Substitutions in a minibinder against a transglycosylase SLT domain-containing protein

The target is a transglycosylase SLT domain-containing protein from leotiomyceta, or possibly one domain of it. The site spans helices, short strands and loops, and is largely polar and charged. The binder has 66 residues, forming two helices joined by a loop.

Target sequence: MGWTHYSGPASAFPPMSTWKTFEQIFNANQSEMLQTGDTHEDVGRIWNAVEAAAKEIGVEERVIFCIIMQESTGNVGIGTTTDPGGKATGGLMQAEESPAFPGKHGLSQAQISAMVTAGTKHFKGNLKQLDDKDTASTIYRALRLYNSGKINESNLSDGEKATPSYVSDIANRLQGRTNKDKGRDEL

Starting binder: MKKEEKEKVIKKLEALAKELMELEEFLWSLEDAGDDGTAISLILWSRRHYKNALKWVDKLEKEIKQ

Computed backbone of the complex, before any changes:
């Protein structure tokens, strides 16, 4: 399975009919999460946290999880950085004001859930900035906003001084591709 | 800082972000990078830091316009 670079407007990105289920995507990424130093318990608690956040906030589980894989590879102990406002960006979804536990593994369900909830609320805010529709187009555009705070509607791979490949990478993850596929080559 | 000093700092931050983006790109070019925990950790580290450097650029640019 190859890694494809997508670019252009949201309509040039893969339709939702190509997306795998949350379970399929989660299972495909399990070994990579463990390689970050997560325990098996951490990985299971990520599943529970994604399910809970999806239900409580109204974002699809697979979208939440692909953001987690993009931002941290599921590393519950991922490091933080302090932005210009003095606020840490960290946690599984690298969200502003998220709790974070740098260098730590074997976290509680509450600690992991707090990181996932924080990031999911920010992403839901990005969906609401647009139209909050459960469509591939709105989700891809919200992903651009989540990463960069701005959108070039004609090219979602325009990074707006953030990560140019962010939306394209997540489109690959939604189709069931993993970091192993990216590291071997795109197509 | 004066306007001119902020402009110099912006150029340095942009250069740093470029080097970190290139580091991420290089790490992805390594055989089996997706299976190497150290490579993945460095990729994530590089991405976080160039993202933060660019946030500082944006903040400084806004201050210059005020």
């Amino acid at each position: 399975m190859g890694w494809t670079h997508y670019s252009g407007p949201a309509s040039a990105f893969p339709p939702m009919s190509t997306w795998k289920t949350f379970e399929q995507i989660f299972n495909a990424n399990q070994s990579e999460m463990l390689q970050t130093g997560d325990t098996h318990e951490d990985v299971g608690r990520i599943w529970n946290a994604v399910e809970a956040a999806a239900k409580e906030i109204g974002v699809e589980e697979r979208v939440i999880f692909c953001i987690i894989m993009q931002e941290s590879t599921g590393n519950v102990g991922i490091g933080t950085t302090t932005d210009p406002g003095g606020k840490a960006t960290g946690g599984l979804m690298q969200a502003e004001e998220s709790p974070a536990f740098p260098g730590k593994h074997g976290l509680s369900q509450a600690q992991i859930s707090a990181m996932v909830t924080a990031g999911t609320k920010h992403f839901k805010g990005n969906l609401k900035q647009l139209d909050d529709k459960d469509t591939a187009s709105t989700i891809y555009r919200a992903l651009r906003l989540y990463n960069s705070g701005k959108i070039n509607e004609s090219n979602l791979s325009d990074g707006e001084k953030a990560t140019p490949s962010y939306v394209s990478d997540i489109a690959n993850r939604l189709q069931g591709r993993t970091n192993k596929d990216k590291g071997r080559d795109e197509l | 800082m004066k306007k001119e000093e902020k402009e110099k700092v912006i150029k340095k931050l942009e250069a740093l972000a470029k080097e970190l983006m290139e580091l991420e790109e290089f790490l992805w070019s390594l055989e089996d990078a997706g299976d190497d925990g150290t490579a993945i950790s460095l990729i994530l580290w590089s991405r976080r830091h160039y993202k933060n450097a660019l946030k500082w650029v944006d903040k400084l640019e806004k201050e210059i316009k005020q």

Every structure and binding outcome described here is computed, not measured.

The first step changes Asn52 to Thr in the binder's second helix, and the predicted verdict is strongly beneficial. Asn52 rests against target Thr81 and hydrogen-bonds to the backbone of target Thr82, whereas threonine only grazes both. Elsewhere, binder Arg47 and Asp58 gain salt bridges to target Asp169 and Lys161 respectively, and binder Tyr50 gains a hydrogen bond to target Thr163. The benefit may therefore come from how the whole helix settles. Thr52 is carried forward.

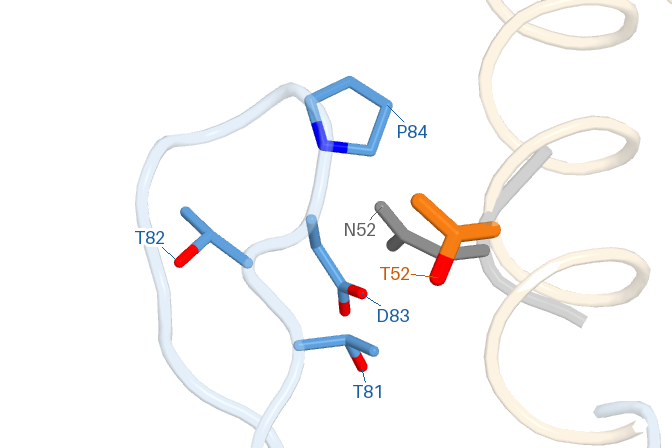
Asn52 to Thr beside target Thr81, Thr82, Asp83 and Pro84, with the old side chain gray, the new one orange and target residues blue. These views use one predicted model apiece and draw its polar contacts as dashes; the discussion ignores those that don't recur across predictions.

Leu44 to Phe, in the same helix, is in short predicted to be far worse. Leucine sits against target Ser72, and with phenylalanine the binder cannot be placed reliably. The rigid ring may be too large for the space, and Leu44 stays.

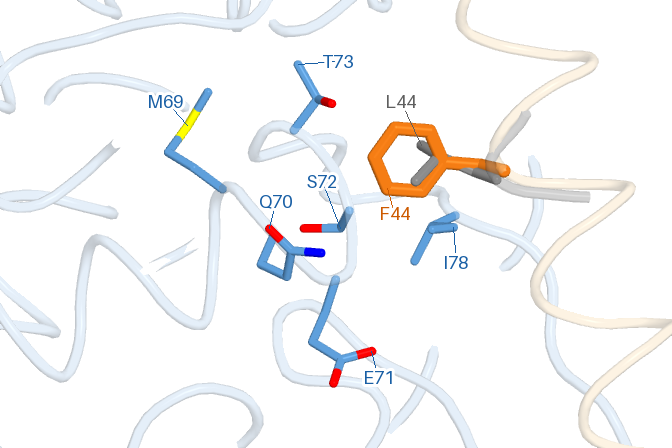
Leu44 to Phe near target Met69, Gln70, Glu71, Ser72, Thr73 and Ile78.

With Leu54 to Phe, further along that helix, the binder is predicted to grip the target more tightly. Both side chains lie against target Lys161, and binder Met21 gains a contact with target Pro164. The ring plausibly offers a broader surface to the lysine's hydrocarbon stem. Phe54 is kept.

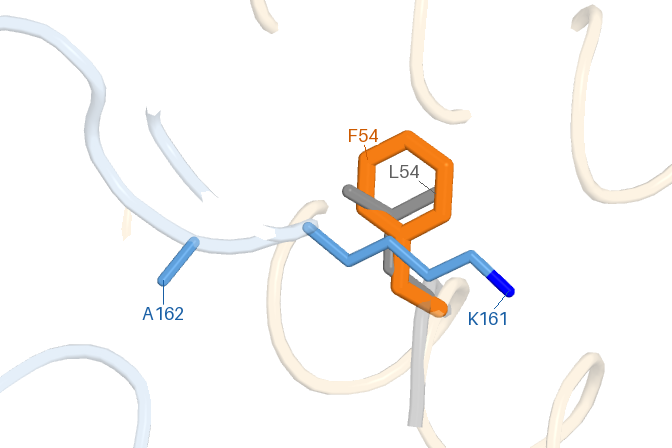
Leu54 to Phe beside target Lys161 and Ala162.

Lys59 to Tyr, toward the end of the second helix, is computed to be beneficial. Either residue contacts target Pro84, but aromatic rings generally stack well on proline, which may explain the gain. Binder Lys55 also acquires a salt bridge to target Asp83. Tyr59 joins the best design so far.

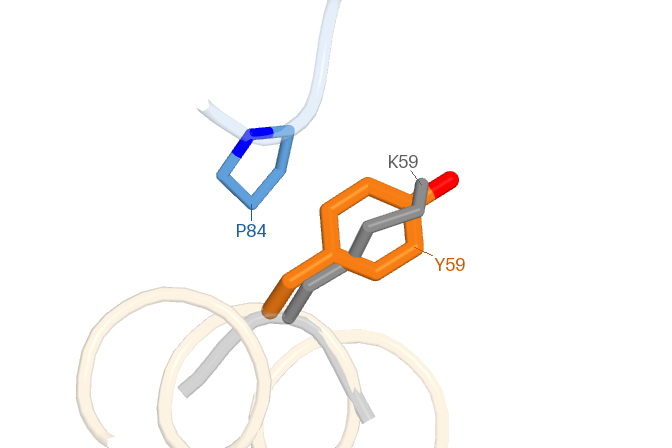
Lys59 to Tyr beside target Pro84.

The next step combines Glu7 to Lys in the first helix, Asp35 to Glu in the loop and Thr52 back to Asn; the prediction, in a word, is better. Binder position 7 has no stable target contact in either form. The longer Glu35 keeps the contacts with target Gln35 and Lys180 but moves its salt bridge from target Lys180 to Arg184. Asn52 recovers its contact with target Thr81 and its hydrogen bond to the target's Thr82 backbone. All three are carried forward, though none can be credited alone, so the step does not show that asparagine now beats threonine.

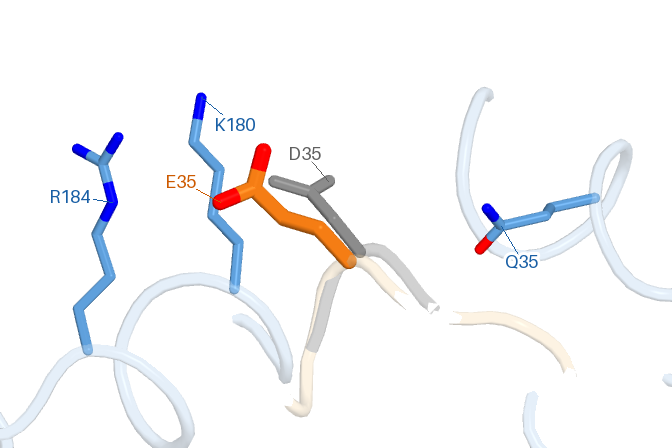
Asp35 to Glu with target Gln35, Lys180 and Arg184.

Changing Glu61 to Trp, near the binder's C-terminus, gives a form expected to grip far less tightly. Glutamate forms a salt bridge with target Lys161, while tryptophan finds no lasting partner, and binder Glu35 loses its backbone hydrogen bond to target Gln35. A bulky, mostly nonpolar group seems a poor match for the lysine's charged tip. Glu61 stays.

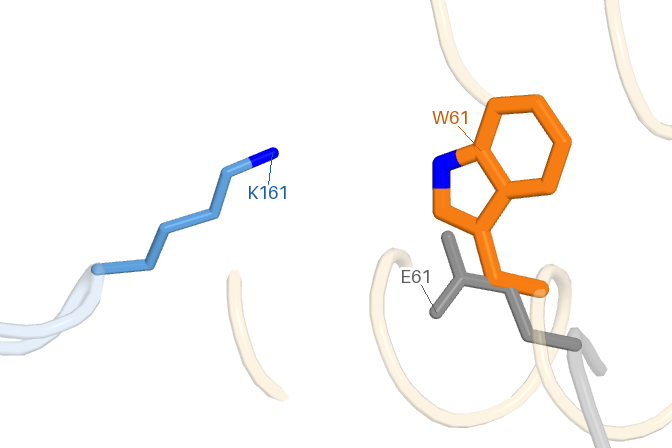
Glu61 to Trp near target Lys161.

For Glu61 to Gln, the predicted verdict is inconsequential. A hydrogen bond to target Lys161 replaces the salt bridge, suggesting that a polar partner suffices here even without a charge. The best design so far retains glutamate.

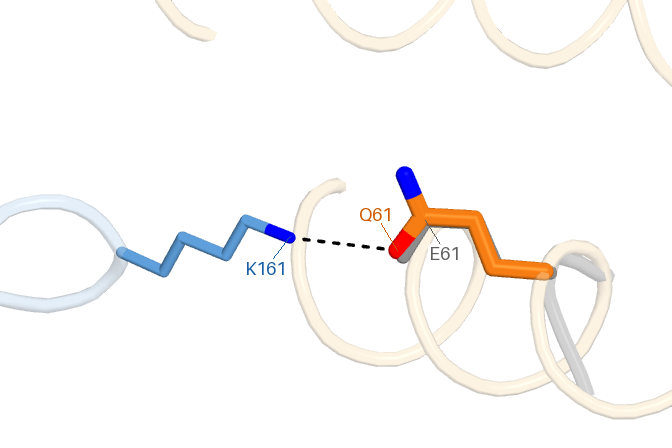
Glu61 to Gln near target Lys161.

Tyr59 to Phe can be summed up as neutral in the prediction. Both rings lie on target Pro84, so the hydroxyl appears dispensable. Binder Lys55 gains contact with that proline, while binder Arg48 loses contact with target Ile78. Tyr59 stays.

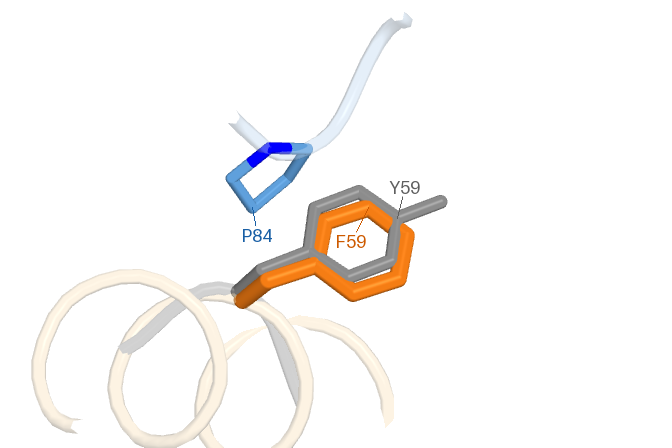
Tyr59 to Phe beside target Pro84.

With Leu30 to Met, in the loop, the binder is modelled as gripping about as tightly as before. Leucine only brushes target Gly183, and methionine adds an equally faint contact with target Leu187, probably too little to matter. The substitution is not kept.

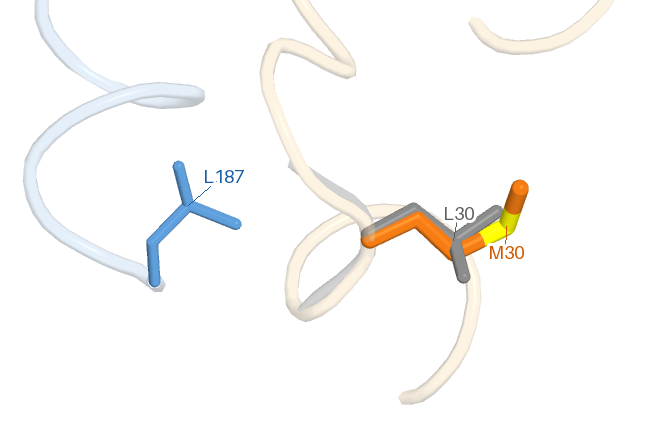
Leu30 to Met near target Leu187.

Arg47 to Thr, in the second helix, is predicted to be severely detrimental. Arginine hydrogen-bonds to the backbone of target Gln70 and forms a salt bridge with target Asp169, despite the nearby positive charges of target Arg173 and Lys182. The variant has no dependable bound arrangement, presumably because a short, neutral side chain cannot replace either link. Arg47 stays.

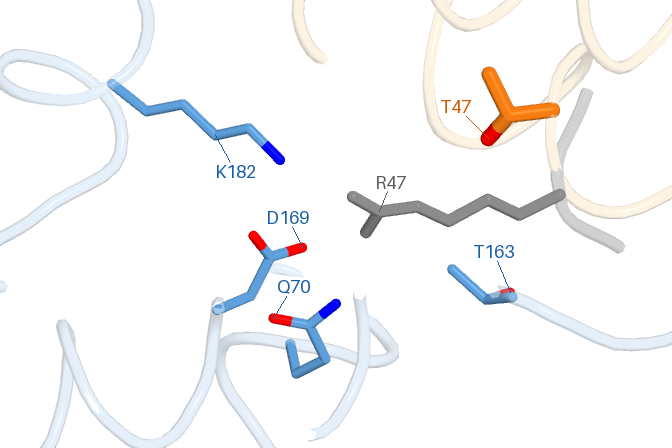
Arg47 to Thr, overlaid on the earlier design's pose, with target Gln70, Thr163, Asp169 and Lys182.

Ile40 to Thr, Val57 to Ser and Asp58 to Trp, all in the second helix, together come out much worse in the prediction. Isoleucine nestles against target Thr73 and Asn179, whereas threonine hardly reaches the former. Binder position 57 remains marginal to target Lys161. Trp58 lies against target Lys150 and Lys161 but gives up the salt bridge to the latter, which gains binder Glu14 as a partner. Lost packing and altered charge pairing are both plausible causes, and the step cannot separate them. None is kept.

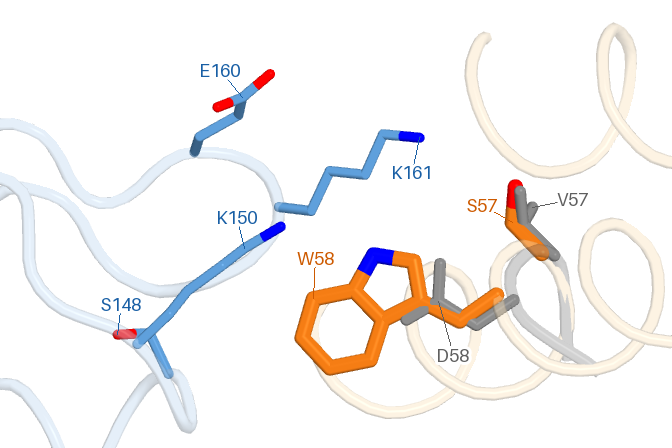
Asp58 to Trp and Val57 to Ser with target Ser148, Lys150, Glu160 and Lys161.

The Phe54 to Tyr form is expected to hold the target about as tightly as the best design so far. Either ring rests on target Lys161, consistent with the aromatic surface mattering and the hydroxyl adding little. Phe54 stays.

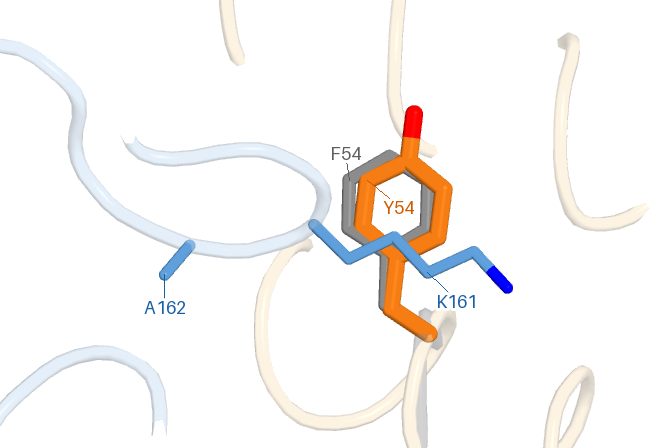
Phe54 to Tyr beside target Lys161 and Ala162.

For Glu35 to Asp, Tyr50 to Leu and Asp58 to Glu together, the computed verdict is detrimental. In the loop, Asp35 preserves glutamate's contacts. In the second helix, Leu50 lacks the hydroxyl to bond with target Thr163 and only skims it and target Ala162, while Glu58 loses the salt bridge to target Lys161 despite having the same charge. These two losses are the likelier causes, although neither is isolated. The set is discarded.

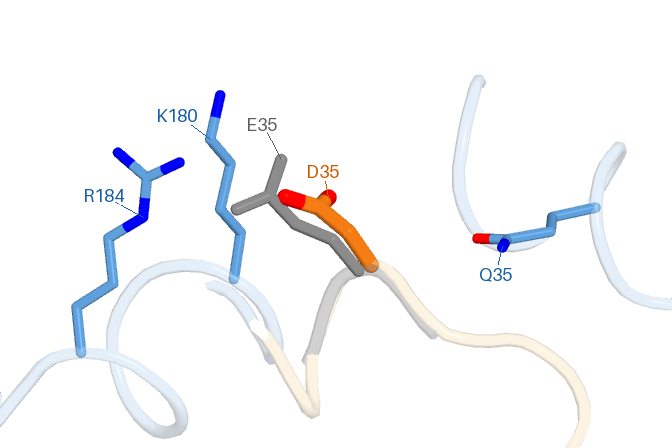
Glu35 to Asp with target Gln35, Lys180 and Arg184.

Asp32 to Glu and Glu35 to Asp in the loop, with Arg48 to Thr in the second helix, are in sum predicted to be far worse. Binder position 32 loses its salt bridge to target Arg184, and position 35 switches its own from that arginine to target Lys180. Arg48 stretches across target Ile78, Gly79 and Gln94, whereas threonine contacts only target Thr81. Leaving the target's Arg184 without these partners, shortening the side chain at 48, or both may outweigh new contacts from binder Tyr50, Lys51 and Asn52. None is carried forward.

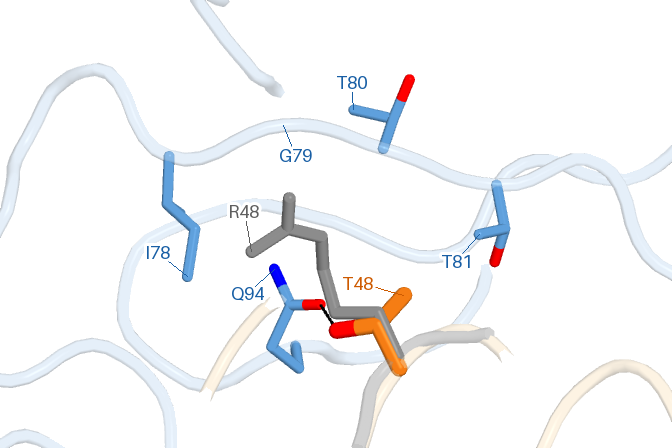
Arg48 to Thr with target Ile78, Gly79, Thr80, Thr81 and Gln94.

With Leu30 to Ala, the predicted grip is essentially unchanged. Leucine grazes target Gly183, and alanine grazes both it and target Leu187. As with methionine, side-chain size seems to matter little here. Leu30 stays.

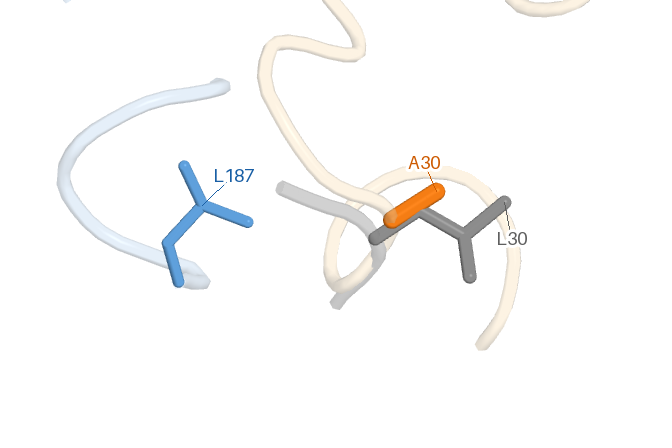
Leu30 to Ala near target Leu187.

The best design overall comes from the fifth step. It carries Glu7 to Lys, Asp35 to Glu, Leu54 to Phe and Lys59 to Tyr, with Asn52 restored. It is predicted to be far better than the start, and its interface is modelled with confidence.

Final binder: MKKEEKKKVIKKLEALAKELMELEEFLWSLEDAGEDGTAISLILWSRRHYKNAFKWVDYLEKEIKQ

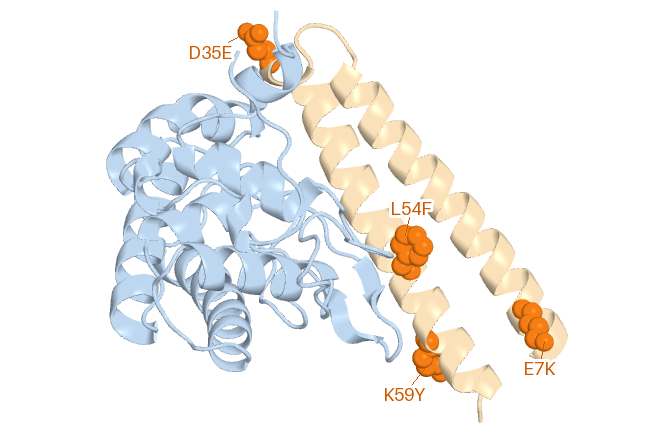
The whole final complex, with the target pale blue, the binder pale orange and side chains that differ from the start as orange spheres.

The predictions favor an interface carried mainly by the binder's second helix, with leucine at 44 against target Ser72 and arginine at 47 reaching target Gln70 and Asp169. They favor an aromatic ring, phenylalanine or tyrosine, at binder position 54 against target Lys161 and at 59 against target Pro84, plus glutamate or glutamine at 61 as a polar partner for that lysine. Binder position 52 is unsettled, since threonine helps greatly as a single substitution but the best design has asparagine.

Less directly, the combined steps support keeping binder Ile40 and Arg48 for packing, Tyr50 for its hydrogen bond, Asp58 for pairing with target Lys161, and binder Asp32 and Glu35 for pairing with target Arg184. Binder position 30 tolerates both replacements tried. The predictions favor avoiding a bulky ring at binder position 44 or 61 and a short, neutral side chain at 47.